The starting design is a nanobody that lies against a helical surface of the chaperone Skp from Candidatus Purcelliella pentastirinorum, touching it with all three CDR loops.

Skp sequence: MKYFIRVLFFLFFLFFYENVFSFDKIAIVNINNVFNNLSKFYGIEKILNKEFNQRAISLQEQELKLQYKINTFQRNKLTMRPNMIKKIEKEINDEHNNFLLKAKNFEKDNKNRQLEERNKILIKIKDIVSEIATIQGYNLIIDSSIVIYSNKIKNITNEVLKQIK

Starting nanobody: QVQLQESGGGLVQAGGSLRLSCAAAGRTSGVYLMGWFRQAPGKEREFVGTMRLAKGTTYYADSVKGRFIISRDNAKNTVYLQMNSLKPEDTAVYYCAASNTLDYKRGDYDYWGQGTQVTVSS

Modelled complex:
């Protein structure tokens, strides 16, 4: 009787011991908050503005010069020889097409650089979050923006933000 | 990636004024045009005016030139449309739009707000 009760308590203790020590460790993180802080820290908006602002101004000046040329041509057209009219119309058309091409390339380059810098930031976030997960033993870390409800789940956003410093 | 939110629409008598606001959030560093379109019931969406953000230069449709003024708040990524001397034909849903291009004559800007109703009564 005495030994049976001791064995029963021992088996009960082993059962609860295993159950207590075998659960997943999960955290959430506010990826948007981290992204915004990393973008500020690395000055991404300043870098992209430096790359594109002068190019945007130069293209606007090119278009203004073309507009002046068009207005001057329209004022003078009635007193021009037919071969000069044809020459100037071709020049205007060629300059207009050149502007449209440069504006299209500006748009393409702008969008590509935005994506490149976004991807660099996302890679850095993944590296920081993975390091915290390894050190602190998390099995899964979820973006808080897709969580409808959580209770007693650790939010590591501030810890991630501290690693930026 | 860029979220646009219009505000300031409403009902106004002819000859009156309204000021619309458009706040941009998100990744705004790639935005080089920010402006306004409108759509009246049964009509196609039409260009109202825009700003090239590098220098703040503004461009307007002929129908609103001299009555509408586009301005901005550099601190808040906000563009305004001041609408003066309003006419019943200005009645429309007004949309804020933004683009990664410099070609302001395009009708297909990259980012759009939800729109705000402006109604001008006789």

Residues are numbered sequentially along each chain, without an antibody numbering scheme. CDR1 reaches target residues including F35, F52 and Q114, CDR2 sits by Skp's I57, Q60 and E63, and CDR3 covers its L59, F106, E107 and K111. Every structure here is predicted, and every effect reflects a computed assessment of the interface rather than a measurement.

## Variant 1: Y32F

In CDR1, Y32 rests against Skp's F52, N53, A56 and F106 and hydrogen-bonds to N53. Y32F removes only its hydroxyl.

Predicted binding is far weaker, and the nanobody can no longer be placed reliably. Since the ring remains, the hydrogen bond is probably an important anchor.

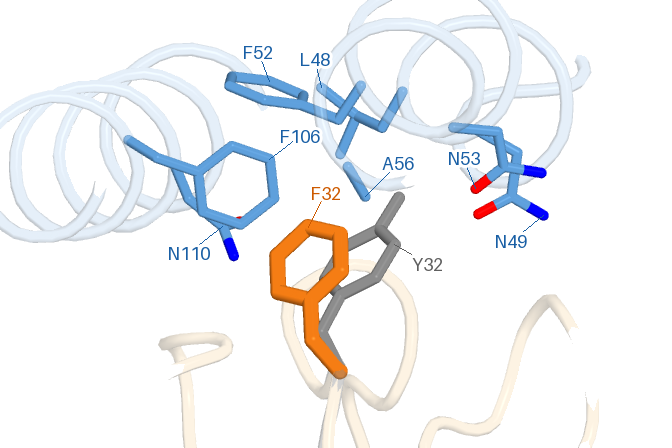
Y32F overlaid on the earlier pose near Skp's F52, N53 and F106, with the old side chain gray, the new one orange and target residues blue. Here and below, any dashes link polar atoms that lie close in one sampled model; only those that persist from model to model count as bonds in the text.

## Variant 2: T101K

T101K puts a long, positive side chain in CDR3, where threonine leans on the target's E107.

The calculation strongly disfavors it and finds no dependable pose. Lysine beside glutamate looks attractive on paper, but this spot may have room only for a short residue.

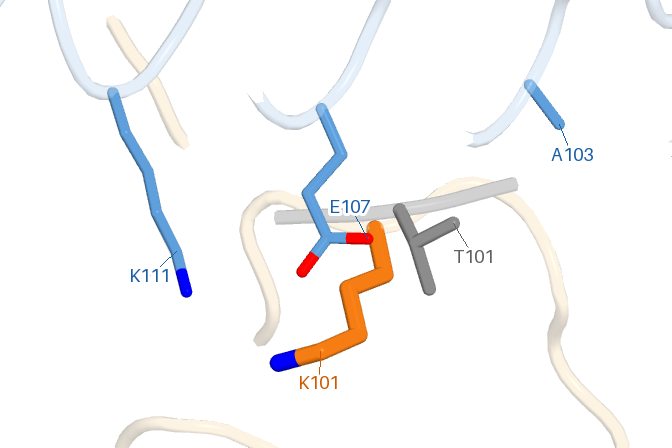
T101K beside Skp's A103, E107 and K111.

## Variant 3: L102F

L102 of CDR3 occupies a hydrophobic patch formed by Skp's A56, L59 and F106. L102F makes it aromatic.

The result is a large predicted loss. The ring keeps A56 and L59 but trades F106 for the target's Q60 and F99. Binder R52 stops packing against Q60, while T101 gains a hydrogen bond to Skp's E107. A rigid ring probably fits the patch poorly.

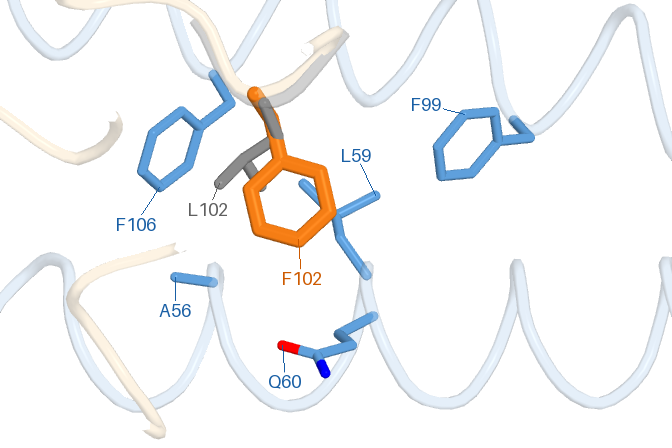
L102F among Skp's A56, L59, Q60, F99 and F106.

## Variant 4: R27Q

R27 in CDR1 touches Skp's F35 and R118, bringing positive charges close together. R27Q substitutes a neutral, polar side chain.

This variant is predicted to bind better and replaces the starting design as the running best. Q27 lies against the target's Q114 and hydrogen-bonds to its side chain and backbone. Relief of charge repulsion, the new bonds, or both could explain the gain.

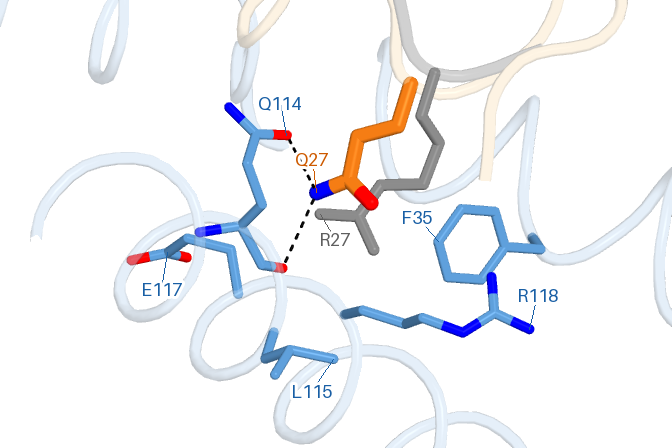
R27Q with Skp's F35, Q114 and R118.

## Variant 5: S29L

With R27Q carried forward, S29L replaces a CDR1 serine that touches Skp's E45 and hydrogen-bonds to its Q114.

Predicted binding falls sharply. Leucine reaches the target's I44, E45 and L48, and binder K55 gains a salt bridge to Skp's E61, but positions 27 and 29 both lose hold of Q114. The added hydrophobic contact apparently cannot make up for that polar network.

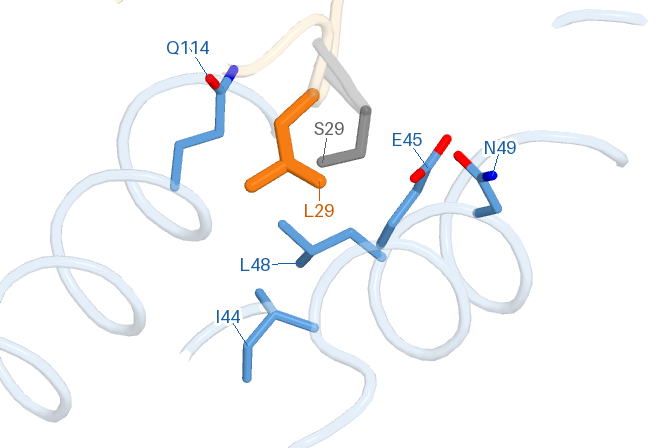
S29L near Skp's I44, E45, L48 and Q114.

## Variant 6: Y32F with Q27

Y32F is now made on the running best, where tyrosine still sits against Skp's F52, A56 and F106 and bonds to N53.

Again the predicted loss is large, with no trustworthy placement. Having Q27 does not seem to reduce the need for the hydroxyl.

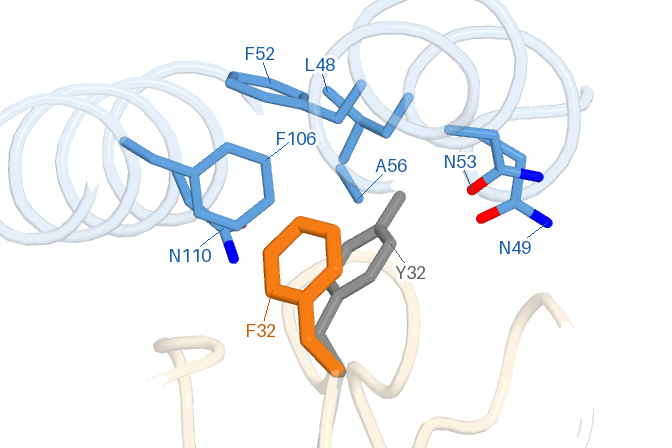
Y32F overlaid on the earlier pose, beside Skp's F52, N53, A56 and F106.

## Variant 7: Y59F

The binder's Y59, in CDR2, only grazes Skp's Q60. Y59F takes away its hydroxyl.

Predicted binding is essentially unchanged, and the change is not kept. Phenylalanine makes no lasting target contact, and binder T57 loses its hydrogen bond to Q60. Both that bond and the hydroxyl appear to contribute little.

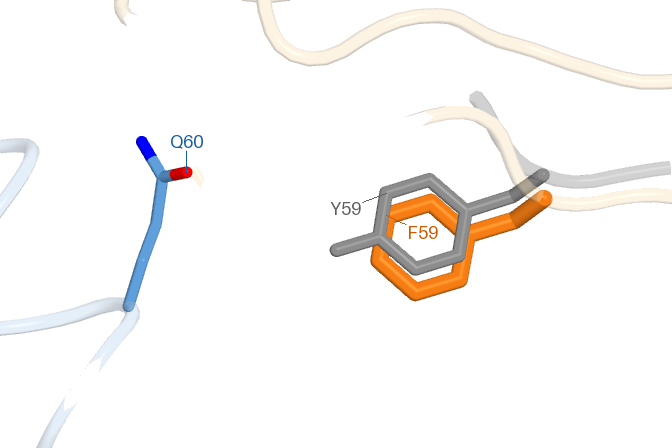
Y59F next to Skp's Q60.

## Variant 8: Y32A

Y32A removes both the hydroxyl that bonds to Skp's N53 and the ring that meets its F52, A56 and F106.

The variant is predicted to bind much worse, and its pose is uncertain. Because losing the hydroxyl alone is already so costly, this result cannot tell us what the ring adds.

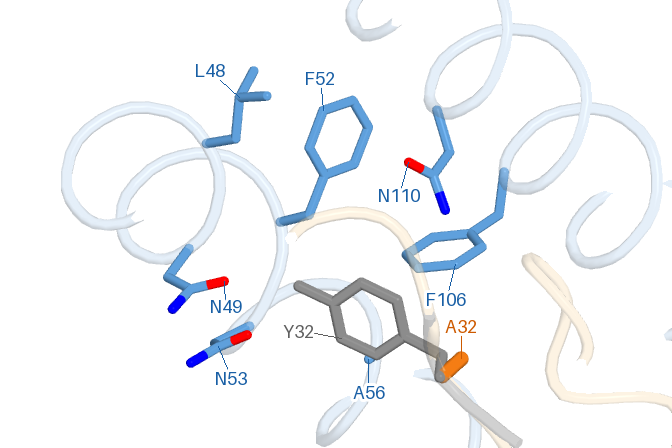
Y32A overlaid on the earlier pose, facing Skp's F52, N53, A56 and F106.

## Variant 9: Y104N

Y104 in CDR3 makes only glancing contact with the target's E63. Y104N exchanges its ring for a small amide.

A large predicted loss follows. Asparagine still brushes E63, and binder K55 gains a salt bridge to Skp's E61, so the contacts do not explain the result. The tyrosine may help support the loop's shape.

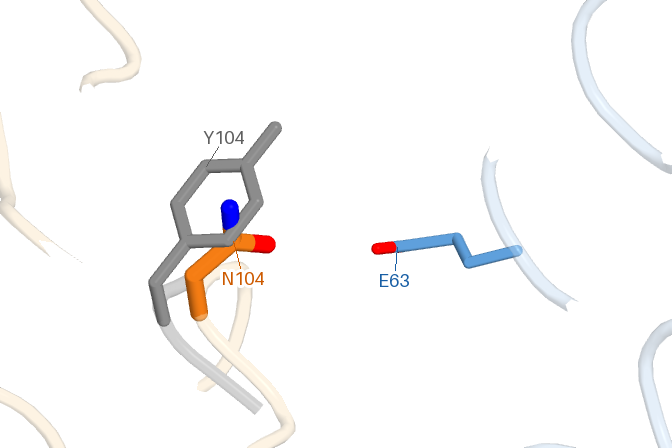
Y104N beside Skp's E63.

## Variant 10: S29N

S29N puts a larger but still polar residue in place of the serine that contacts Skp's E45 and bonds to Q114.

Predicted binding is weaker, though the drop is smaller than with leucine. Asparagine keeps the E45 contact without the Q114 bond, suggesting that serine's short reach matters along with its polarity.

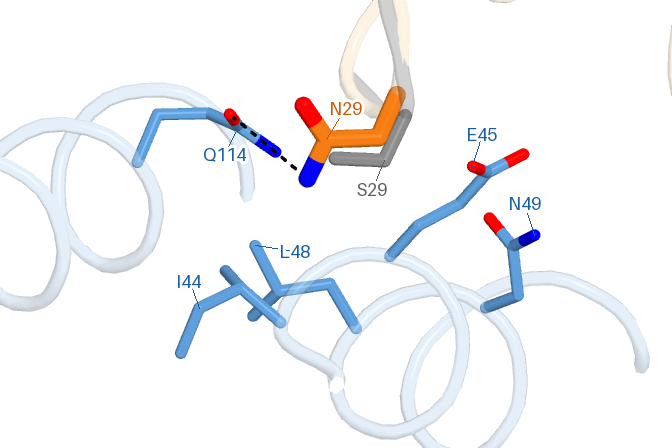
S29N with Skp's E45, L48 and Q114.

## Variant 11: T101Y

T101Y introduces a bulky ring where threonine meets the target's E107.

The change is heavily disfavored by the calculation. The nanobody adopts a different pose, with Y101 against Skp's K162. Together with the lysine result, this suggests that the original arrangement cannot accommodate a large residue here.

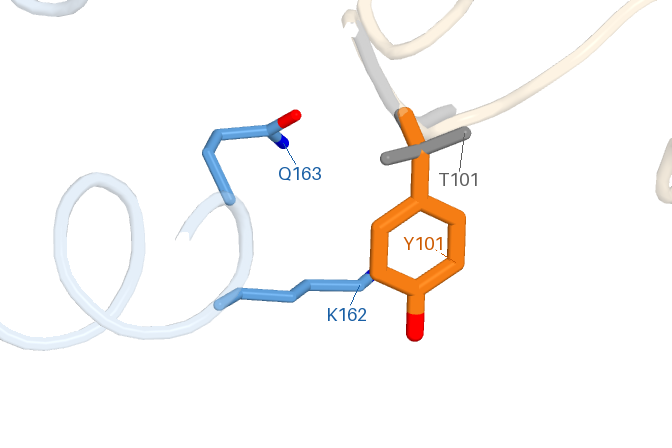
T101Y near Skp's K162 and Q163, with the old binder overlaid on the new pose.

## Variant 12: L102D

L102D places a negative charge where leucine nestles against Skp's A56, L59 and F106.

Predicted binding is far weaker, and no reliable pose emerges. Burying a carboxylate among nonpolar groups means stripping away its water without offering a partner, a likely source of the penalty.

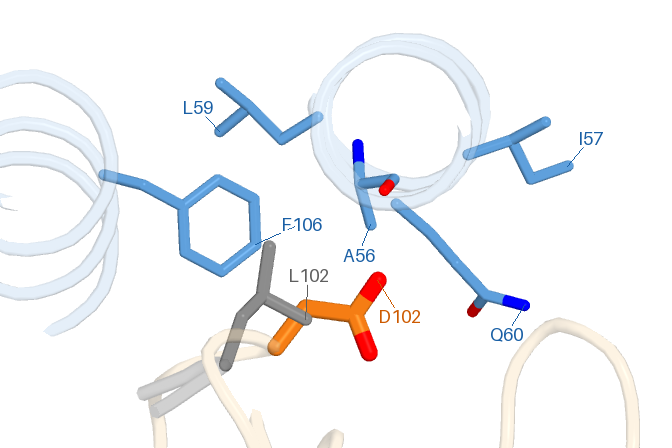
L102D overlaid on the earlier pose, by Skp's A56, L59 and F106.

## Variant 13: N100R

N100 in CDR3 has a backbone hydrogen bond with Skp's N110 and lies against its K111. N100R makes the side chain longer and positive.

This brings a steep predicted loss and leaves the placement unresolved. Crowding or repulsion from K111 could be responsible.

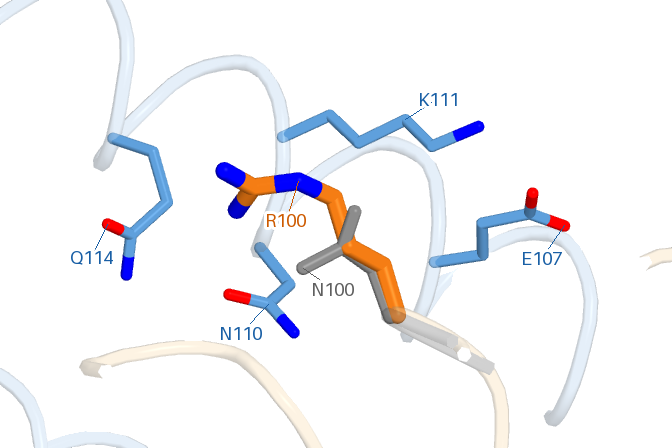
N100R overlaid on the earlier pose, near Skp's E107, N110 and K111.

## Variant 14: K55V

K55 in CDR2 rests on the target's I57. K55V substitutes a short, branched hydrophobic residue.

The nanobody is predicted to bind far worse, with no settled pose. Valine may be too short to reach I57, or the lost charge may matter, since K55 pairs with Skp's E61 in some other variants.

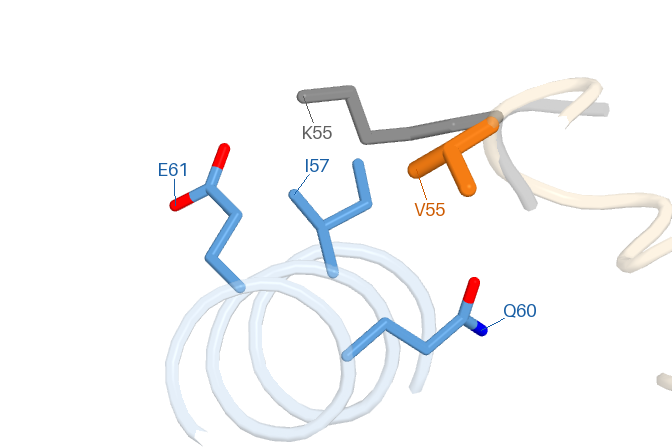
K55V beside Skp's I57, Q60 and E61.

## Variant 15: L102M

L102M offers an unbranched hydrophobic chain to the patch that leucine covers, Skp's A56, L59 and F106.

The calculation favors it, making this the running best. Methionine touches the same residues, and its flexibility may allow a closer fit than leucine or phenylalanine achieves, without aspartate's charge. Meanwhile, binder Q27 loses its packing and side-chain bond with Skp's Q114, and in the resulting model it rests on the target's F35.

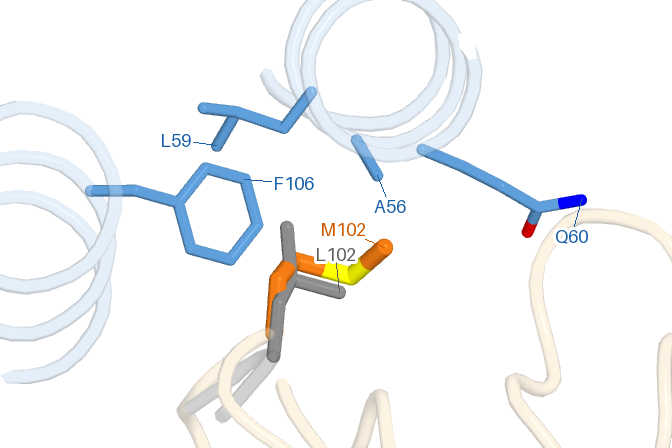
L102M against Skp's A56, L59, Q60 and F106.

## The final design and what Skp wants

The best design overall carries R27Q and L102M. It is predicted to bind better than the start, with a confidently modelled interface.

Final nanobody: QVQLQESGGGLVQAGGSLRLSCAAAGQTSGVYLMGWFRQAPGKEREFVGTMRLAKGTTYYADSVKGRFIISRDNAKNTVYLQMNSLKPEDTAVYYCAASNTMDYKRGDYDYWGQGTQVTVSS

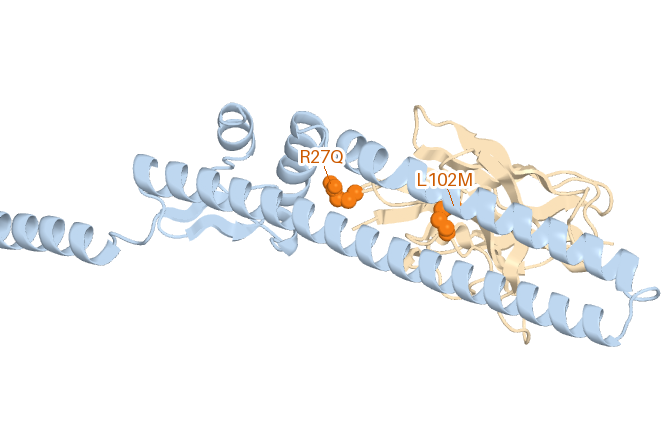
The final complex, with Skp pale blue, the nanobody pale orange and the side chains from R27Q and L102M as orange spheres.

The predictions favor an interface built around binder positions 32 and 102, which share the surface near Skp's A56 and F106. Position 32 calls for tyrosine, with its hydroxyl reaching the target's N53. Position 102 suits a flexible, nonaromatic hydrophobic residue, with methionine ahead of leucine and both well ahead of phenylalanine or aspartate.

Around this core, the calculation prefers neutral glutamine to arginine at 27, near Skp's R118, and compact polar residues at 29, 100 and 101: serine, asparagine and threonine. It also favors keeping K55 and Y104, even though the latter hardly meets the target, while the hydroxyl of binder Y59 appears dispensable. The changes to avoid are added bulk at the compact polar sites, positive charge beside Skp's R118 or K111, and negative charge in its hydrophobic patch.